Changing a nanobody against a MobA-like protein

The target is a MobA-like NTP transferase domain-containing protein from Halobacteria: MCGGRGTRLDTEKEKPLYPVAGRPMVDFVLDALDASRVDSVTAAVTPATPDTAAHLDAHPADVDLLETPGAGYVADLGVALDAVDSPVLTVAADLPLLDAIAVDRVLALSVTDSVQVCVPAALKRRLGASADTTYERDGRELAPTGVNVVADADTETMHLSYDARYAVNVNRRTDAALAEALL

The starting nanobody, numbered sequentially along its chain: QVQLVESGGGLVQAGGSLRLSCAASGRLFDDSNMGWFRQAPGKERDIVAAILGDDGILYYADSVKGRFTISRDNAKNTVYLQMNSLKPEDTAVYYCNANWLSADNGMFKRSWGQGTQVTVSS

Modelled complex:
Amino acid sequence: MCGGRGTRLDTEKEKPLYPVAGRPMVDFVLDALDASRVDSVTAAVTPATPDTAAHLDAHPADVDLLETPGAGYVADLGVALDAVDSPVLTVAADLPLLDAIAVDRVLALSVTDSVQVCVPAALKRRLGASADTTYERDGRELAPTGVNVVADADTETMHLSYDARYAVNVNRRTDAALAEALL
Amino acid sequence: QVQLVESGGGLVQAGGSLRLSCAASGRLFDDSNMGWFRQAPGKERDIVAAILGDDGILYYADSVKGRFTISRDNAKNTVYLQMNSLKPEDTAVYYCNANWLSADNGMFKRSWGQGTQVTVSS
């Protein structure tokens, strides 16, 4: 999902192209997916991210581009899910610490259920990462990571992880500096 | 849980009109999408029209632009598809769809209706 403007990063660049350790952060996610057991990679781009689309089109990895309306996460994901076969692994483009091992662990969790990967908000805060969106579950504050499996079945599983590879979403310059330190 | 019930399908001659309705039961939030898809025999299900997000951005497939109009009545929690200038190629089962994020855990959710048949005779 490559639709962000990067306004919290205080940059003219589109969010997926924001540099982490001198590389566009979307490239870390592509490397993780390319080295994983996924069958194919589709990048959802919006009218707000034309430079990201051009970057991905020029990228040597085999990535299919899909235009989505840029009408917010729910709308854009709904369009993307209609264009690809289910089940699908969905990954935010702002996870530069993600690697193939972390991806393959999620793929091993279920063949039938939808899966949401969460980390404790306390883990993100202890690392020094931003925790802008959280939900309470069973007396714990959890943060969705932007790593999900969307399946056709009604059954759902929340997977709680303490792995930092899921825990650093780059929303602010301080998140990018943290990701660079942990790479 | 959101349940979707479609109505308004039927048999119509080419050039005619139909209005489909989709009533949602349960709670939908402001950033929910609602829309229509169709599936012709032997084909994949394709998007027809949608109302996207709380901004109400309208989406139409190229094959229906200018002929179909999607609208929503928030008070009745219902979405409509006005289909004008119908062609035999519009013959399909039409499905209502809704997408949203769960307020409890932020998980992406979708719901589909059972479908309503639209048949356009030449």

All structures and binding effects described here are computed predictions, not measurements.

The first mutant pairs F108V with R110L in the nanobody's CDR3 and ranks far lower than its parent, the starting design. Phe108 lies against the target's helical Val74, Leu77 and Leu81, while Arg110 rests on Leu81 and forms a salt bridge with Asp82. The mutant has no reliable predicted pose. It gives up both an aromatic ring and a positive charge, so neither change can be blamed alone.

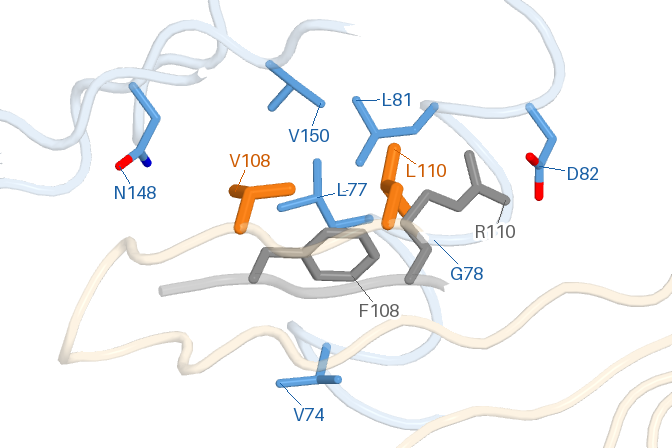
F108V and R110L near the target's Val74, Leu77, Leu81 and Asp82, with old side chains gray, new ones orange and target residues blue. Throughout, dashed lines are the polar contacts of just the one model drawn; the discussion ignores those that don't recur across predictions.

M107L, also in CDR3, ranks worse than the parent. Met107 packs against the target's strand residues Ser114, Gln116 and Glu156; with leucine, the placement becomes uncertain. Both side chains are hydrophobic, so leucine's shorter, branched shape may be the difficulty.

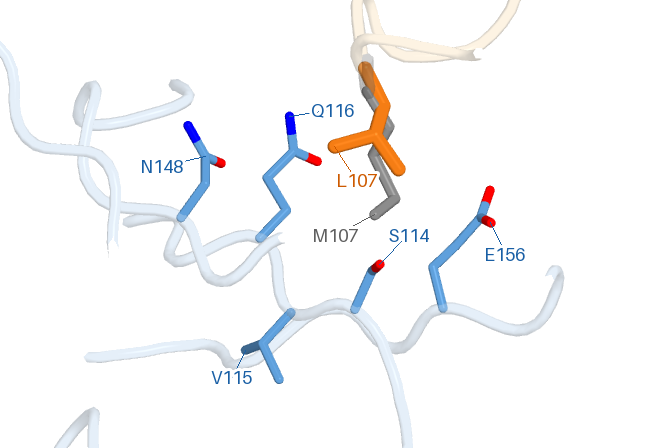
M107L beside the target's Ser114, Gln116 and Glu156.

Glutamine at the same position, M107Q, also ranks lower. It keeps contact with the target's Gln116 and Glu156 but loses Ser114. Glutamine approaches methionine's reach, but its polar amide probably packs less well here.

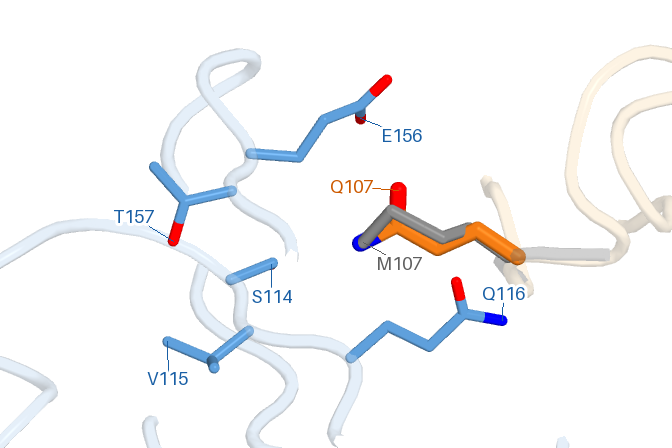
M107Q with the target's Ser114, Gln116 and Glu156.

Combining F108W and K109S gives a mutant that ranks far worse, with no dependable pose. Tryptophan may crowd the helix that Phe108 lies against, while serine cannot make Lys109's salt bridge to the target's Glu156. Either could account for the drop.

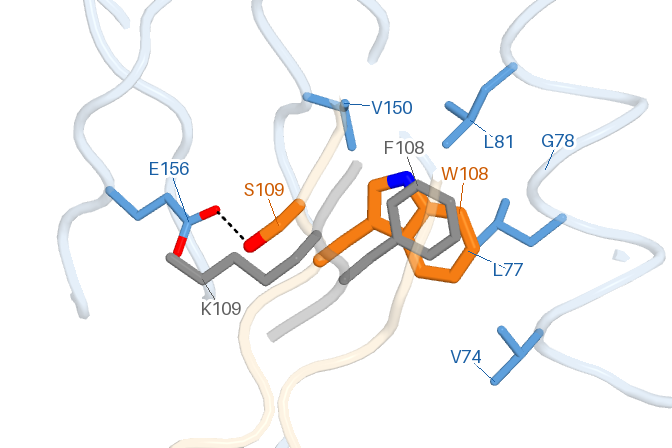
F108W and K109S near the target's Val74, Leu77, Leu81 and Glu156.

With F108L and K109R, the design ranks lower and its position on the target is unresolved. The pair keeps a hydrophobe for the target's helix and a positive charge for Glu156, so preserving broad chemical class at both positions is apparently not enough.

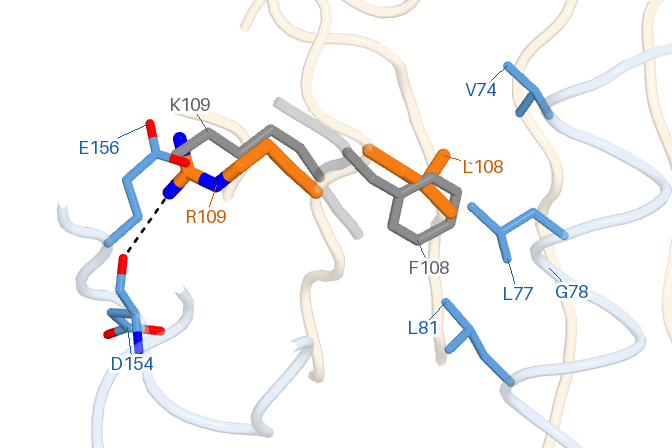
F108L and K109R near the target's Val74, Leu77, Leu81 and Glu156.

R110N ranks far below the parent and yields no trustworthy pose. Asparagine is neutral and much shorter than arginine, so it probably loses both the salt bridge to the target's Asp82 and the packing on Leu81.

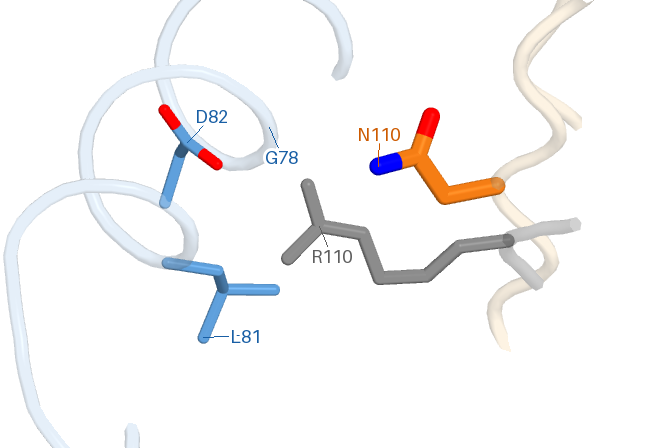
R110N beside the target's Leu81 and Asp82.

The M107N mutant ranks far worse, and the complex cannot be placed with confidence. Asparagine carries glutamine's amide on a shorter stem. The larger drop suggests that reach matters in covering the target's Ser114, Gln116 and Glu156.

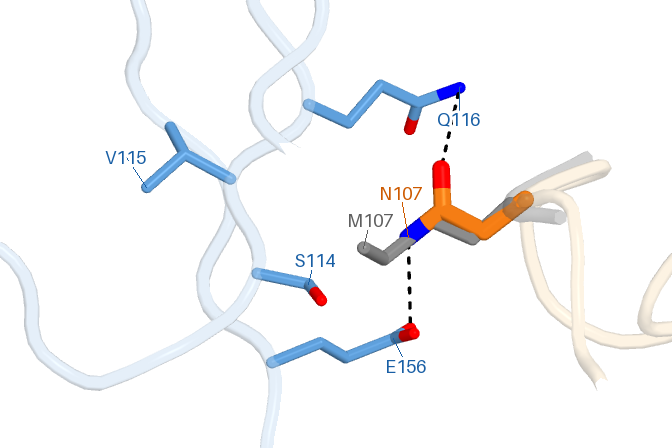
M107N near the target's Ser114, Gln116 and Glu156.

Together, N105R and F108S rank far lower, again without a settled pose. The parent's Asn105, in CDR3, makes a backbone hydrogen bond to the target's Gln116, which a new side chain need not break. Putting a small, polar serine against the helix in place of Phe108 is the likelier cause, though the pair cannot establish that.

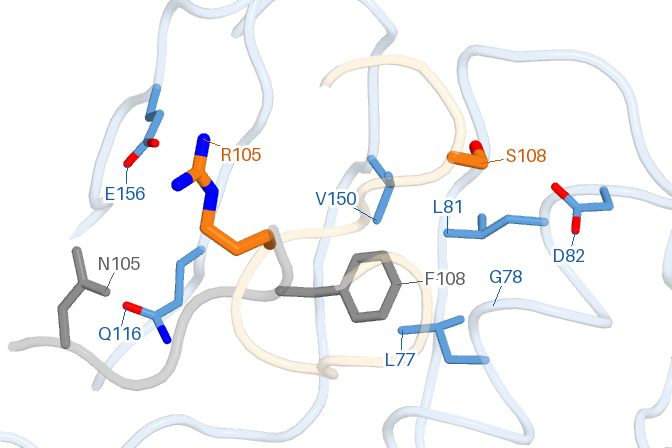
N105R and F108S, laid onto the parent's pose, near the target's Leu77, Leu81, Gln116 and Glu156.

L101I in CDR3 ranks about level with the parent, which is retained. Isoleucine packs against the target's Tyr73 and Val74 just as leucine does, so this patch seems to accept either hydrophobic shape.

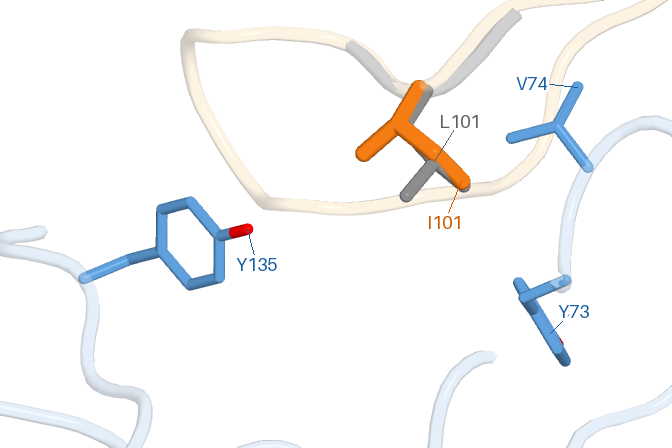
L101I beside the target's Tyr73 and Val74.

On its own, K109R ranks higher and becomes the parent. Arginine keeps the salt bridge to the target's Glu156 and adds a hydrogen bond to the backbone of Asp154, in a loop. Its broad guanidinium group offers more hydrogen-bond donors than lysine's amine, which plausibly lets it serve both partners. This also points to F108L as the costly change in their earlier pairing.

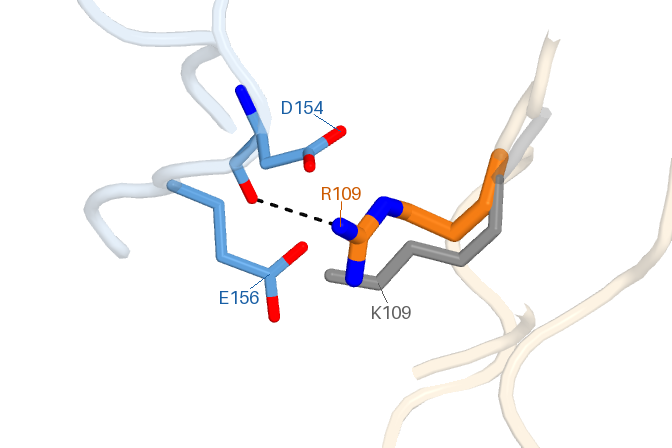
K109R with the target's Asp154 and Glu156.

A mutant carrying N33S in CDR1 and I57L in CDR2 ranks better, and both changes are carried forward. In the parent, Asn33 packs against the target's Ala75, whereas Ser33 only grazes Val74 and Ala75. Ile57 brushes Ala71, and Leu57 brushes Pro69 as well. Such light contacts do not explain the gain, and neither change is tested alone.

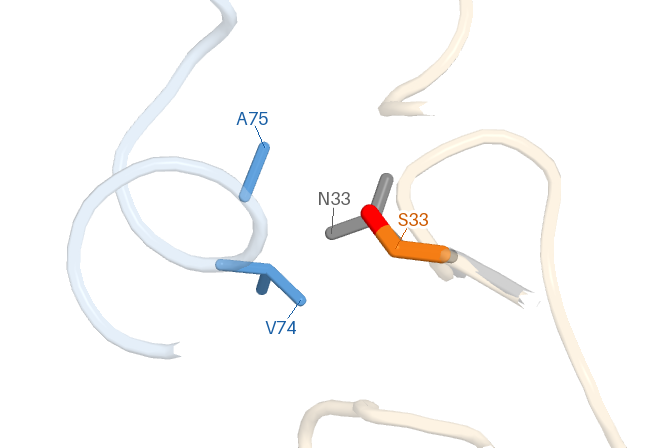
N33S near the target's Val74 and Ala75.

R110Y ranks far worse than this new parent and leaves the pose in doubt. Tyrosine has bulk to offer the target's Leu81 but no charge for Asp82. Read alongside R110N, this suggests that the salt bridge is what matters.

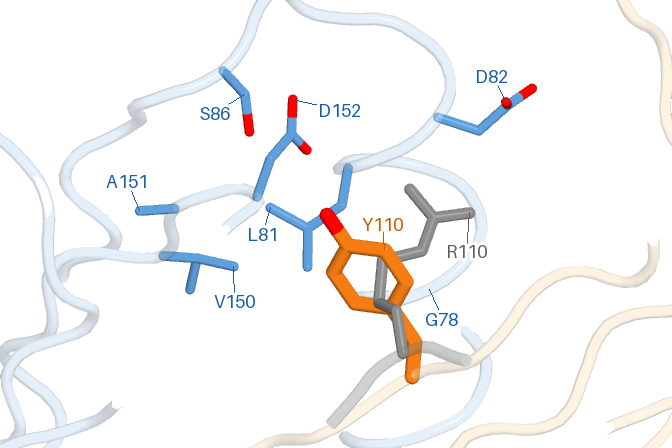
R110Y near the target's Leu81 and Asp82.

The pairing of S32R in CDR1 with M107V ranks far lower, with no credible placement. Ser32 only skims the target's Val74, while Met107 in this parent covers Ser114, Val115, Gln116 and Glu156. A short, branched valine would fit the pattern of losses at 107, but the bulky new arginine could also contribute.

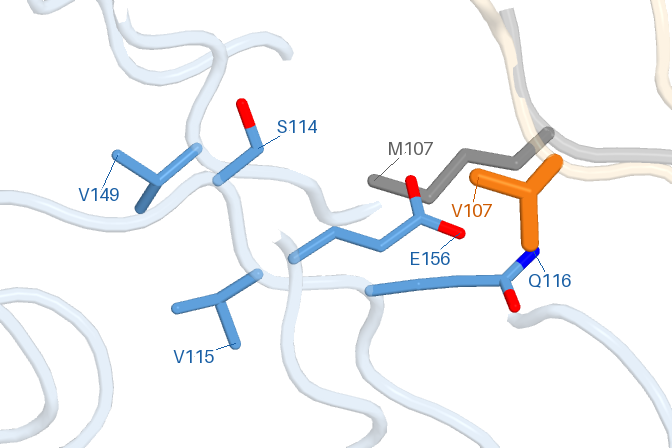
M107V beside the target's Ser114, Val115, Gln116 and Glu156.

N99D, in CDR3, ranks higher and joins the parent. Asparagine and aspartate are alike in shape, and each makes only glancing contact with the target's Val74 and Gly78. The added negative charge might help organize the nanobody's own loop, but the contacts offer no explanation.

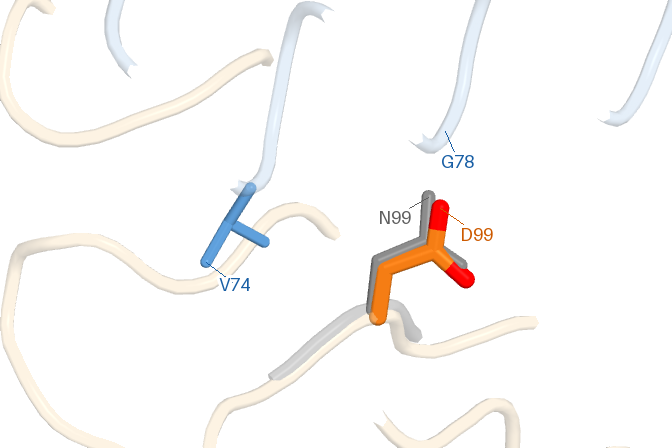
N99D near the target's Val74 and Gly78.

With D55E in CDR2, the ranking is essentially unchanged and the parent stays. Neither acidic side chain touches the target consistently, so the extra length probably has nothing to act on.

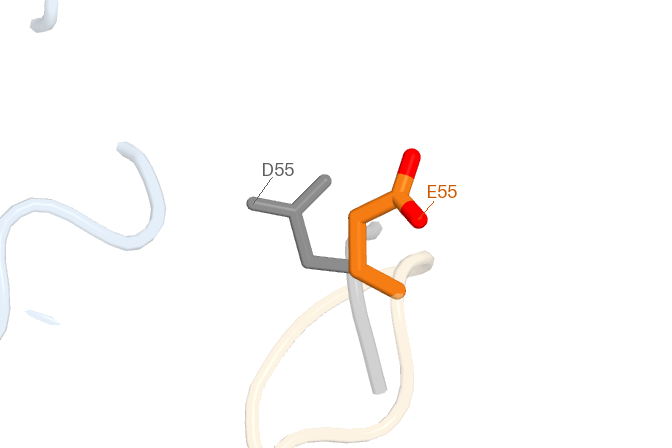
D55E, with no target residue close enough to be drawn.

The best design overall carries N33S, I57L, N99D and K109R. It ranks far higher than the start, and its predicted interface is moderately confident.

Its sequence is: QVQLVESGGGLVQAGGSLRLSCAASGRLFDDSSMGWFRQAPGKERDIVAAILGDDGLLYYADSVKGRFTISRDNAKNTVYLQMNSLKPEDTAVYYCNADWLSADNGMFRRSWGQGTQVTVSS

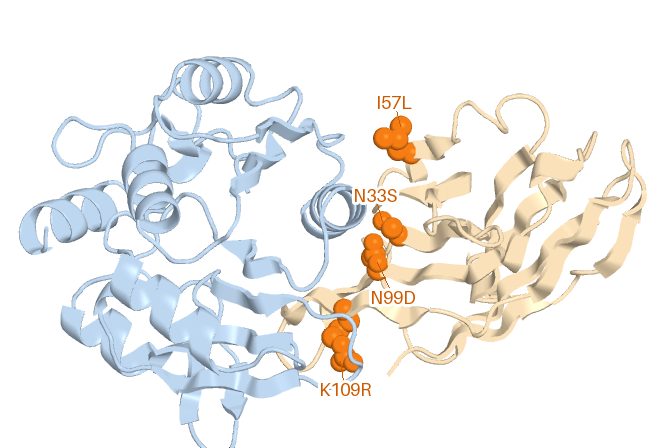
The final complex, with the target pale blue, the nanobody pale orange and side chains that differ from the start as orange spheres.

The predictions favor a binder whose CDR3 spans the target's helix and neighboring strands. On the helix, they favor Phe108 against Val74, Leu77, Gly78 and Leu81, leucine or isoleucine at 101 against Tyr73 and Val74, and a long, positive Arg110 paired with Asp82, which the framework's Phe37 also touches. On the strands, they favor the long, unbranched, nonpolar Met107 across Ser114, Val115, Gln116 and Glu156. Arginine is preferred to lysine at 109, where it reaches both Glu156 and the Asp154 backbone. The nanobody's Asn105, never changed alone, hydrogen-bonds to Gln116 and Glu156 and packs against Tyr135.

At the margins, the predictions favor Asp99 and the combination of Ser33 with Leu57, the latter resting on the target's Pro69, though the reasons are unclear. They argue against shorter, branched or polar side chains at 107 and against removing the charge at 110. Replacing Phe108 also looks unfavorable, with the caveat that every such mutant carries a second change.